Client: How does a binder grip a surface that mixes greasy side chains, positive charges and exposed backbone? That is the problem at this site on a PemK/MazF family toxin from Bacteroidota, part of a type II toxin-antitoxin system.

The target: MALYQQGDIVAVLFPFTDISQSKKRPAIVISNDLVNQTGDYLLIQITSQVKTDHLSIAIDQSDFIGSPLPLRSFVRIHKIFLLNESLISNRVTSLKPVFLTSLTTQLQKLIS

My starting nanobody: EVQLVESGGGLVQAGGSLRLSCVASGIGANIDDMAWYRQPPGNERDWVATILPYSTYYADSVKGRFTVSRDNAKNTLYLQMNSLEPEDTATYYCWDINWMIWGQGTLVTVSS

Backbone model:
Amino acid sequence: MALYQQGDIVAVLFPFTDISQSKKRPAIVISNDLVNQTGDYLLIQITSQVKTDHLSIAIDQSDFIGSPLPLRSFVRIHKIFLLNESLISNRVTSLKPVFLTSLTTQLQKLIS
Amino acid sequence: EVQLVESGGGLVQAGGSLRLSCVASGIGANIDDMAWYRQPPGNERDWVATILPYSTYYADSVKGRFTVSRDNAKNTLYLQMNSLEPEDTATYYCWDINWMIWGQGTLVTVSS
């Protein structure tokens, strides 16, 4: 079985924009088992920063299965990236399937 | 690696007060960006409070009763809990936002 599942929020060792070597970032696993079984994951960025470009989806506290994140959070729907499991440190929490369905519907609109 | 240890839990009567502590240790440890969560028996972990260098946030259910603070000299985070109710019964955890790790938890039981 894959280590992580679609809808998991995972902590990633992610050097994209920050040289602060101690920080981790939350990200959502958006790929299904077809991808996840390889040990690679398609992920999407989460930020606590409010953006005005209409490419953010708010995550409400009711959207979590388990612990909510400690800060008001937004999905950056265009910030999709691939990482191998070796750069994912752990699962933090998970999102409800209904939120994932809404999110994936929005993602499809970006490439159709 | 950073380690978090909670303490100060125990049995307290409704209306009482209790102060929890969370000590951060290890290379790179600090208490700048921290959160408190709690897990009631048989339930998921709920967010309680977040403390950042210049801001503090509370869940609606604890506003006015709970206060988060820190002592940088002791590398210690505190949760002052006043006017406790039986519904506050839970295992309380601190969370390091930058390292995305939990402490081991400390049990608080509020009797009627």

Consultant: Every structure and binding effect here is a model prediction, not an experimental finding. Numbering runs sequentially along each chain, without an antibody scheme. The nanobody's framework and CDR2 meet the target loop from Gly66 to Leu71. Its CDR3 lies along target Ser22 to Pro26 and also reaches Pro70, Ala11 and Val92. Each mutant is compared with the parent, meaning the best design so far.

Client: Would ordering A35L give me a better binder than I have now?

Consultant: No, a far worse one is predicted. Ala35, in CDR1, only grazes target Pro70, and with leucine the complex has no reliable pose. There may be too little room there for a larger, branched side chain.

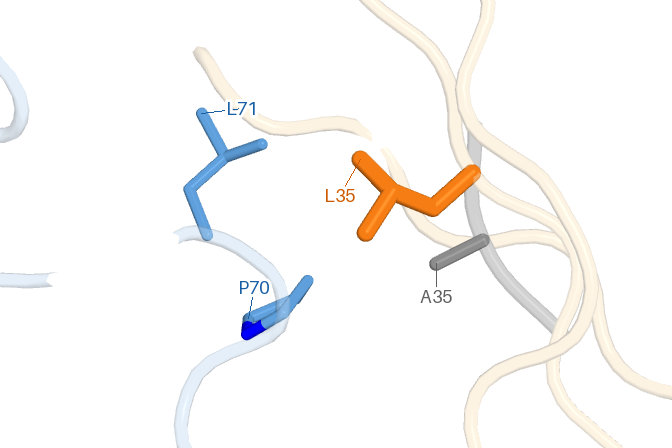
A35L beside target Pro70 and Leu71, with the old side chain gray, the new one orange and target residues blue. Each close-up shows one of several predicted models, with close polar atoms joined by dashes; the text follows the consensus of the predictions, so the two can differ.

Client: What is the impact of Y57T with N98V on binding strength?

Consultant: Predicted strength falls sharply. Tyr57, in CDR2, has no stable target contact, while Asn98, in CDR3, rests against target Lys23 and forms a backbone-to-backbone hydrogen bond with Lys24. The mutant finds no convincing pose. Branched valine might disturb that pairing, but either replacement could be responsible.

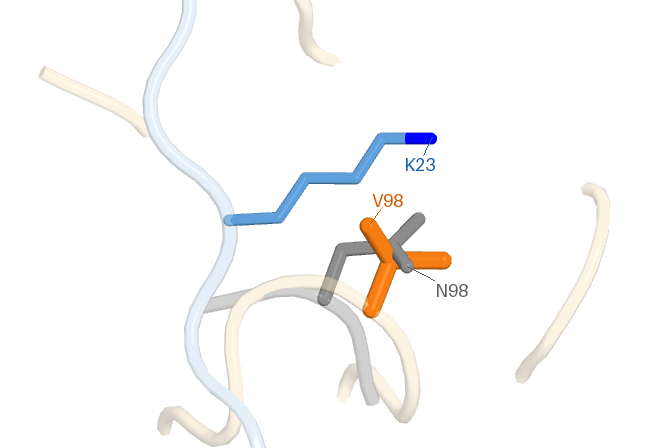
N98V beside target Lys23.

Client: Briefly: L52I with W99Y, and binding?

Consultant: Greatly improved in the prediction, so this becomes the parent. Ile52, in CDR2, lies against target Leu71 as leucine did. Tyr99, in CDR3, keeps tryptophan's contact with target Ser22 and its backbone hydrogen bond to Lys24. What is new is that the binder's Tyr57 now reaches Leu71. Better enclosure of that hydrophobic side chain may help, though neither replacement can take sole credit.

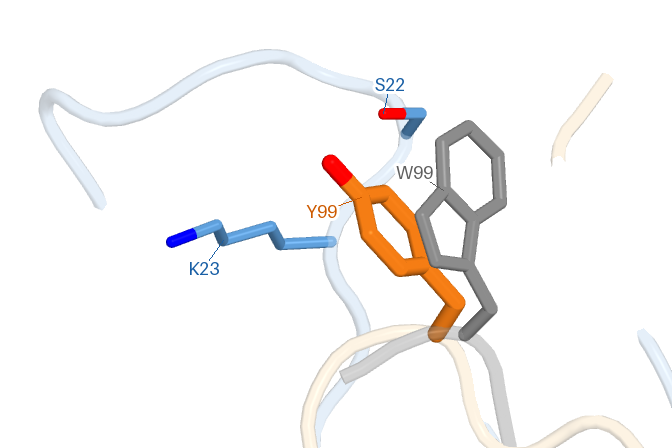
W99Y beside target Ser22 and Lys23.

Client: How would Y99Q change engagement with the target?

Consultant: Predicted engagement is about the same, so the parent keeps Tyr99. Glutamine gives up the contact with target Ser22 but retains the backbone hydrogen bond to Lys24. That suggests an aromatic ring is dispensable here.

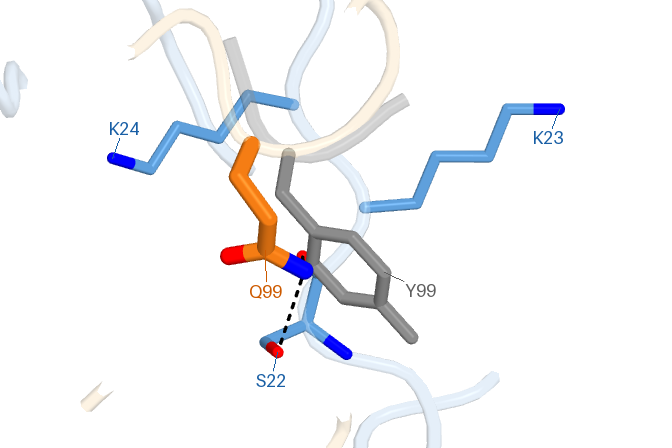
Y99Q beside target Ser22, Lys23 and Lys24.

Client: Would ordering N98D give me a better binder?

Consultant: No, on this parent it is predicted to be far worse. Asn98 contacts target Lys23 and pairs with the Lys24 backbone, whereas the aspartate mutant has no dependable pose. A similarly sized acid beside lysines looks chemically reasonable, and the contacts do not explain the result.

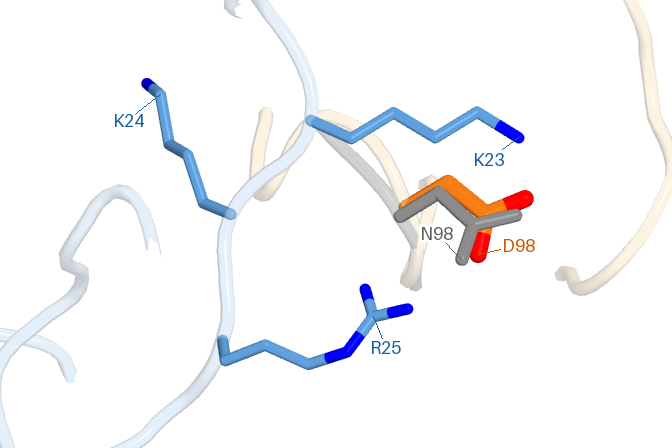
N98D overlaid on the parent's pose, beside target Lys23, Lys24 and Arg25.

Client: Identify the impact of M100E on binding strength.

Consultant: Computed strength drops steeply. Met100, in CDR3, nestles among target Ala11, Lys24, Arg25, Pro26 and Val92; with glutamate, no credible complex emerges. Despite the basic residues, this niche probably presents mostly hydrocarbon, where burying a carboxylate would be costly.

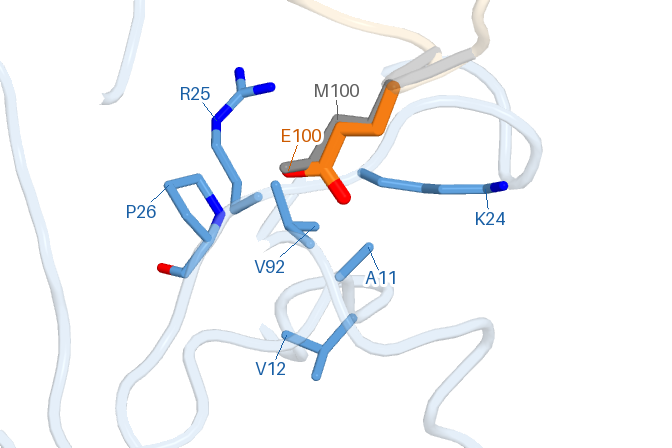
M100E overlaid on the parent's pose, among target Ala11, Val12, Lys24, Arg25, Pro26 and Val92.

Client: Briefly: N98Y with M100D?

Consultant: Predicted binding is badly impaired, and the pose becomes uncertain. Bulky tyrosine replaces the asparagine against target Lys23, and a short acid replaces the methionine that reaches Ala11 and Val92. The acid recalls M100E, but the two effects cannot be separated.

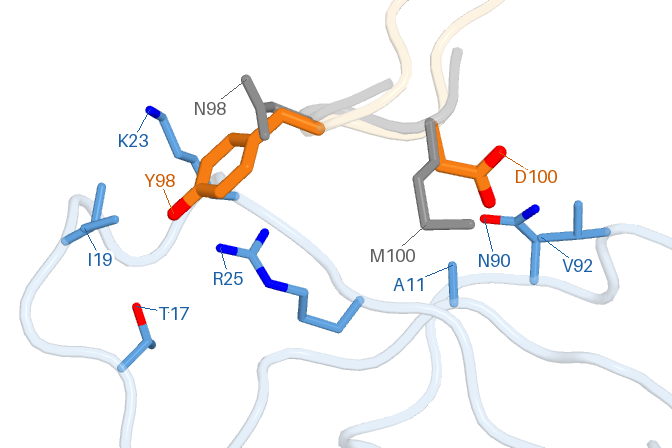
N98Y and M100D overlaid on the parent's pose, with target residues including Ala11, Lys23, Arg25 and Val92.

Client: How would M100F change engagement?

Consultant: It weakens modelled engagement greatly. Phenylalanine keeps the position hydrophobic, yet gives no trustworthy pose. Methionine can bend to fit between target Ala11, Pro26 and Val92, and a rigid ring perhaps cannot. Shape seems to matter along with greasiness.

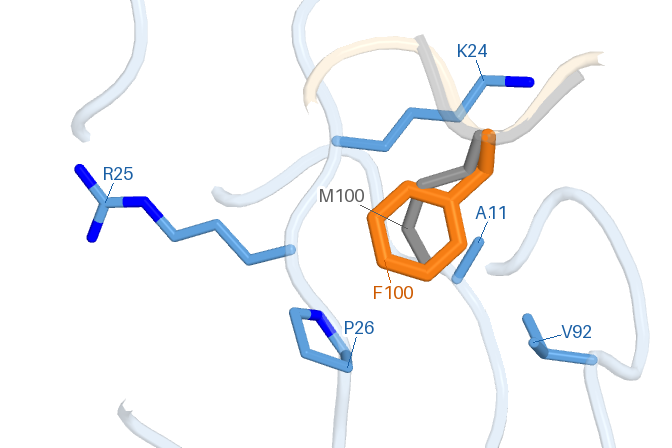
M100F among target Ala11, Lys24, Arg25, Pro26 and Val92.

Client: Would ordering N98W give me a better binder?

Consultant: No, a much worse one is expected. The model cannot place this mutant with confidence. A large indole may be hard to fit beside target Lys23 while preserving the backbone pairing that Asn98 makes with Lys24.

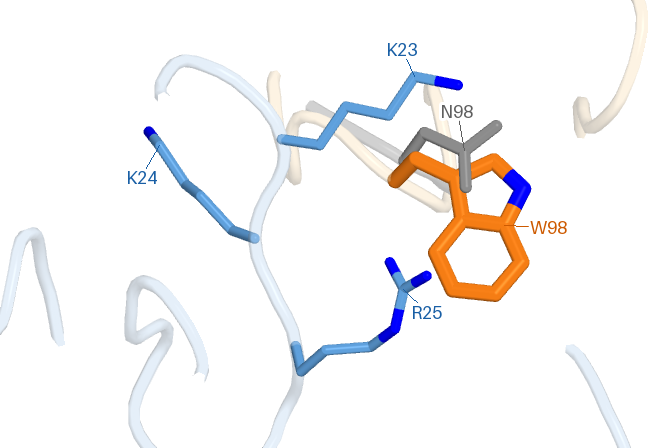
N98W overlaid on the parent's pose, beside target Lys23, Lys24 and Arg25.

Client: What do W95A and I97V together do to binding strength?

Consultant: They reduce it heavily in the prediction. Both CDR3 residues lean on target Pro70, and Trp95 also touches Val92. Shrinking them removes hydrophobic surface, which plausibly explains why no firm pose remains, though I cannot apportion the loss.

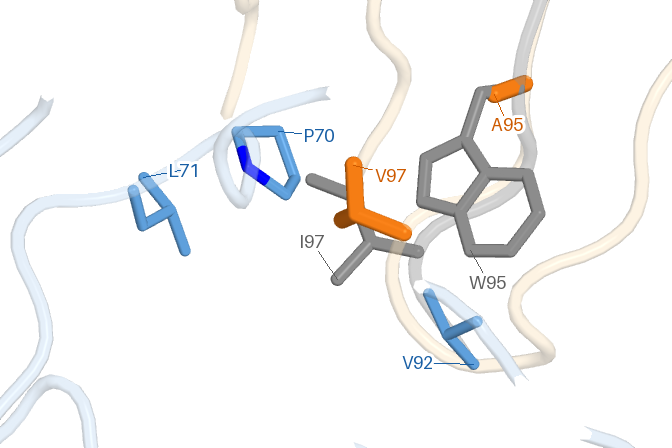
W95A and I97V overlaid on the parent's pose, near target Pro70, Leu71 and Val92.

Client: Briefly: D33R and binding?

Consultant: The prediction improves, and Arg33 joins the parent. Asp33, in CDR1, has no lasting target contact, and arginine just brushes target Leu71. So light a touch hardly explains the gain. The charge reversal might influence the neighboring binder loops, but that is conjecture.

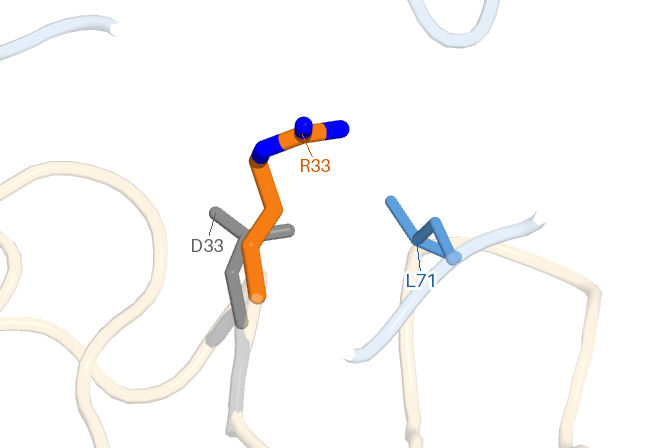
D33R beside target Leu71.

Client: How would N30S with Y99R change engagement?

Consultant: Predicted engagement is much weaker, with no settled pose. Asn30, in CDR1, makes no consistent target contact, while Tyr99 now lies against target Ser22 and Lys23. Arginine would bring positive charge to an already basic stretch. Repulsion is plausible, although a contribution from N30S cannot be excluded.

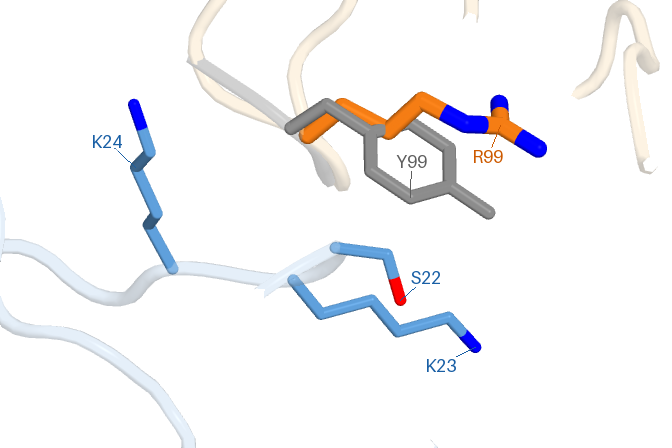
Y99R overlaid on the parent's pose, beside target Ser22, Lys23 and Lys24.

Client: Would ordering T50K give me a better binder?

Consultant: No, the model makes it far worse. Thr50, in CDR2, hydrogen-bonds to the backbone of target Pro70 and sits against Leu71. Lysine yields no reliable pose, probably because a long, charged side chain cannot reproduce that close fit.

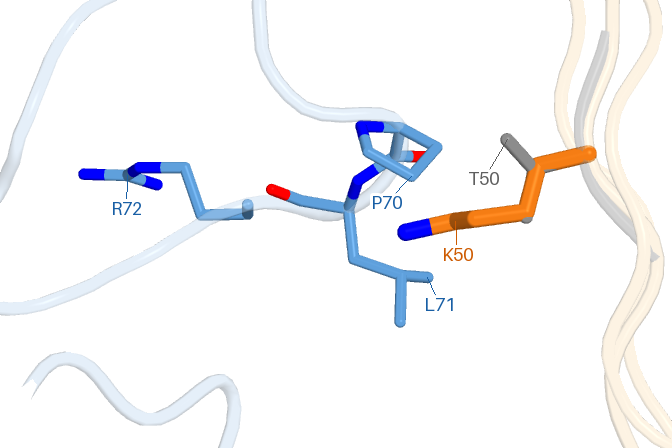
T50K overlaid on the parent's pose, near target Pro70, Leu71 and Arg72.

Client: Identify the impact of N98D on the current parent.

Consultant: Predicted strength increases, and Asp98 is carried forward. Like asparagine, it contacts target Lys23 and pairs with the Lys24 backbone. Its charge may suit these basic surroundings, though no salt bridge appears. The same replacement fares far worse with Asp33, and D33R is the only difference between those parents. Perhaps the binder tolerates an acid at 98 only once the acid at 33 is replaced.

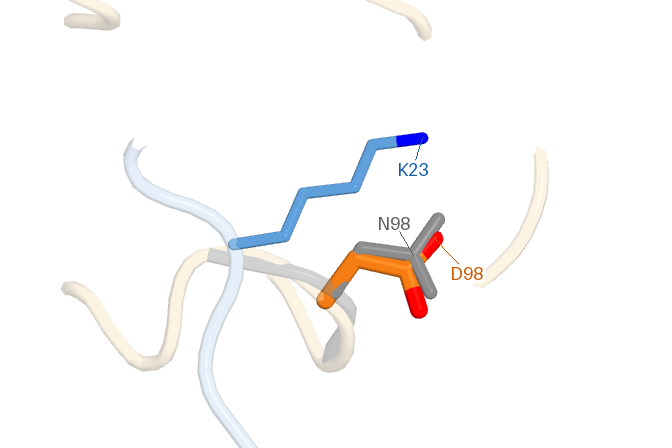
N98D beside target Lys23.

Client: Briefly: I97F with D98F?

Consultant: Computed binding is severely impaired. In the parent, Ile97 fits against target Pro70 and Leu71, and Asp98 runs alongside Lys23 and Lys24. With adjacent phenylalanines, no clear pose survives. Crowding seems likely, but it could arise at either position.

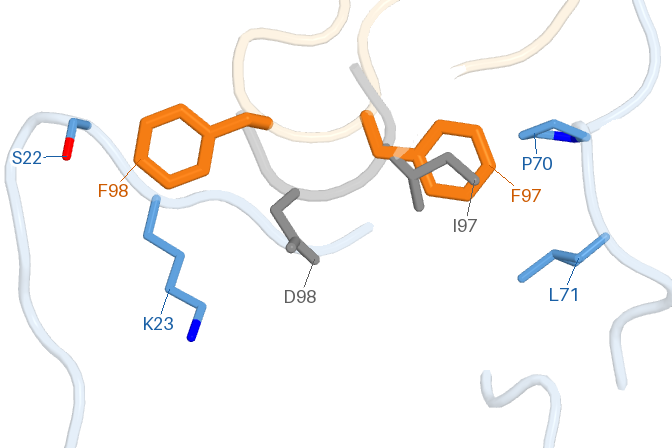
I97F and D98F near target Ser22, Lys23, Pro70 and Leu71.

Client: How would I97D change engagement?

Consultant: It weakens predicted engagement sharply. Aspartate still touches target Pro70 but loses Leu71. The framework loosens too: binder Glu44 leaves target Gly66, and binder Trp47 leaves target Pro68. A charge against this nonpolar patch apparently unsettles the grip along the whole loop.

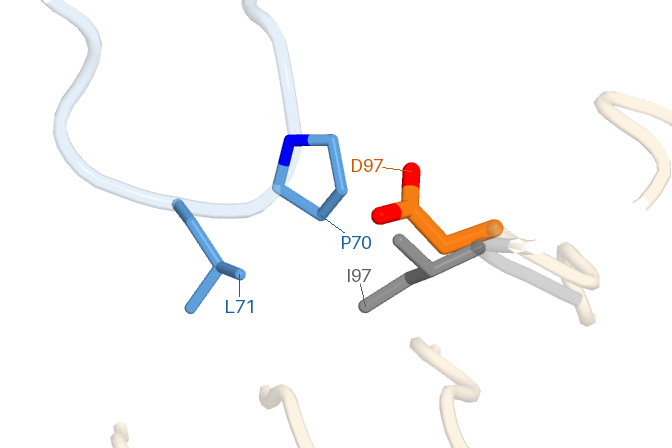
I97D beside target Pro70 and Leu71.

Client: Would ordering I52L with Y99F give me a better binder?

Consultant: No, a worse one is predicted. Phe99 touches target Ser22 and makes a backbone hydrogen bond to Lys24, but lacks tyrosine's contact with Lys23. Leu52 still meets target Leu71, yet binder Thr50 and Tyr57 both lose it. Tyr57's contact arrived with Ile52, so isoleucine may organize this cluster, but position 99 changes in both comparisons.

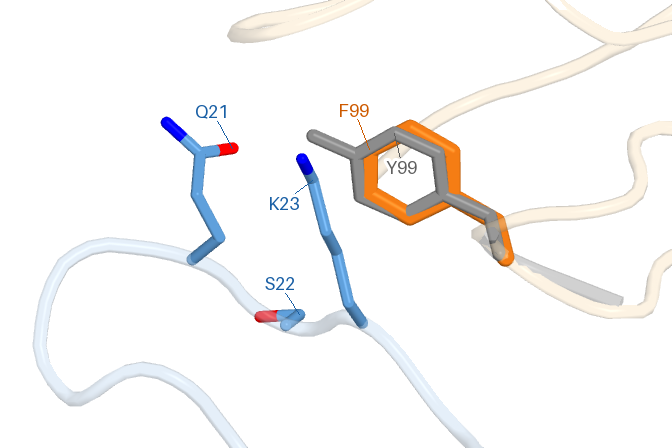
Y99F beside target Gln21, Ser22 and Lys23.

Client: What is the impact of R33F on binding strength?

Consultant: Modelled strength decreases greatly. Phenylalanine loses arginine's glancing contact with target Leu71 and makes no steady one of its own. Binder Asp98 actually gains a salt bridge to target Lys23, so an attractive new contact need not mean a better design. The contacts leave the size of the loss unexplained, though it fits an indirect role for Arg33.

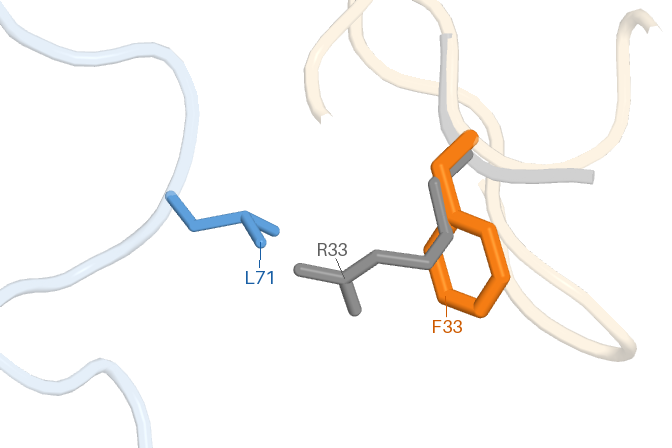
R33F near target Leu71.

Client: Briefly: I97L with M100I?

Consultant: Predicted binding is impaired. Leu97 keeps target Pro70 and Leu71. Ile100 keeps Ala11, Lys24, Arg25 and Pro26 but no longer reaches Val92, and binder Trp47 loses target Pro68. Methionine's extra reach may matter, although either replacement could contribute.

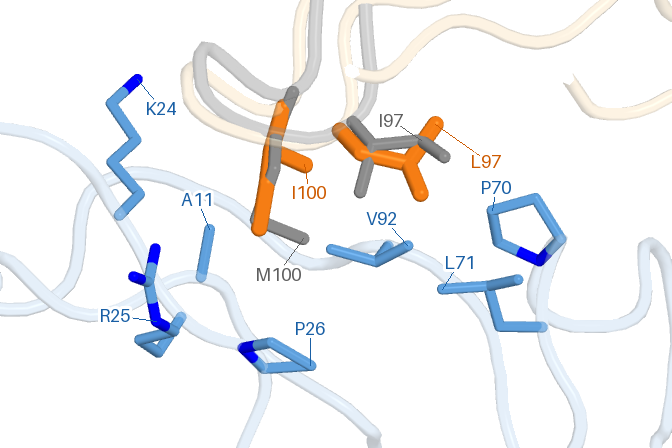
I97L and M100I among target Ala11, Lys24, Arg25, Pro26, Pro70, Leu71 and Val92.

Client: Which design comes out best overall?

Consultant: The one carrying D33R, L52I, N98D and W99Y. It is predicted to bind far better than the starting nanobody, with a confidently modelled interface.

Its sequence: EVQLVESGGGLVQAGGSLRLSCVASGIGANIDRMAWYRQPPGNERDWVATIIPYSTYYADSVKGRFTVSRDNAKNTLYLQMNSLEPEDTATYYCWDIDYMIWGQGTLVTVSS

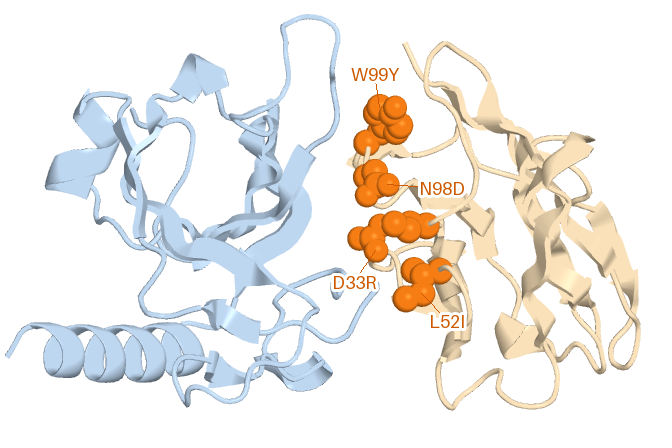
The whole final complex, with the target pale blue, the binder pale orange and side chains that differ from the start as orange spheres.

Client: So what does this target want from a binder?

Consultant: The predictions favor a close wrap around the target's Gly66 to Leu71 loop. Framework residues Tyr37, Glu44, Arg45 and Trp47 line it, though none is varied here. Small, polar Thr50 hydrogen-bonds to the backbone of target Pro70, while Ile52, Tyr57 and Ile97 surround target Leu71 with hydrophobic surface.

Along the target's basic stretch, they favor a compact polar residue at binder position 98, paired with the Lys24 backbone: aspartate when Arg33 is present, asparagine when Asp33 is. Position 99 accepts tyrosine or glutamine. Position 100 does best with long, flexible methionine reaching target Ala11, Pro26 and Val92.

They argue against acids at binder positions 97 and 100, added bulk at 35, lysine at 50, and aromatic rings at 33, 98 or 100. Arginine at 99 and trimming Trp95 are suspect too, though each appears only alongside another replacement. Above all, they favor judging each charge together with the binder's other charges, since the same aspartate can hurt one parent and help another.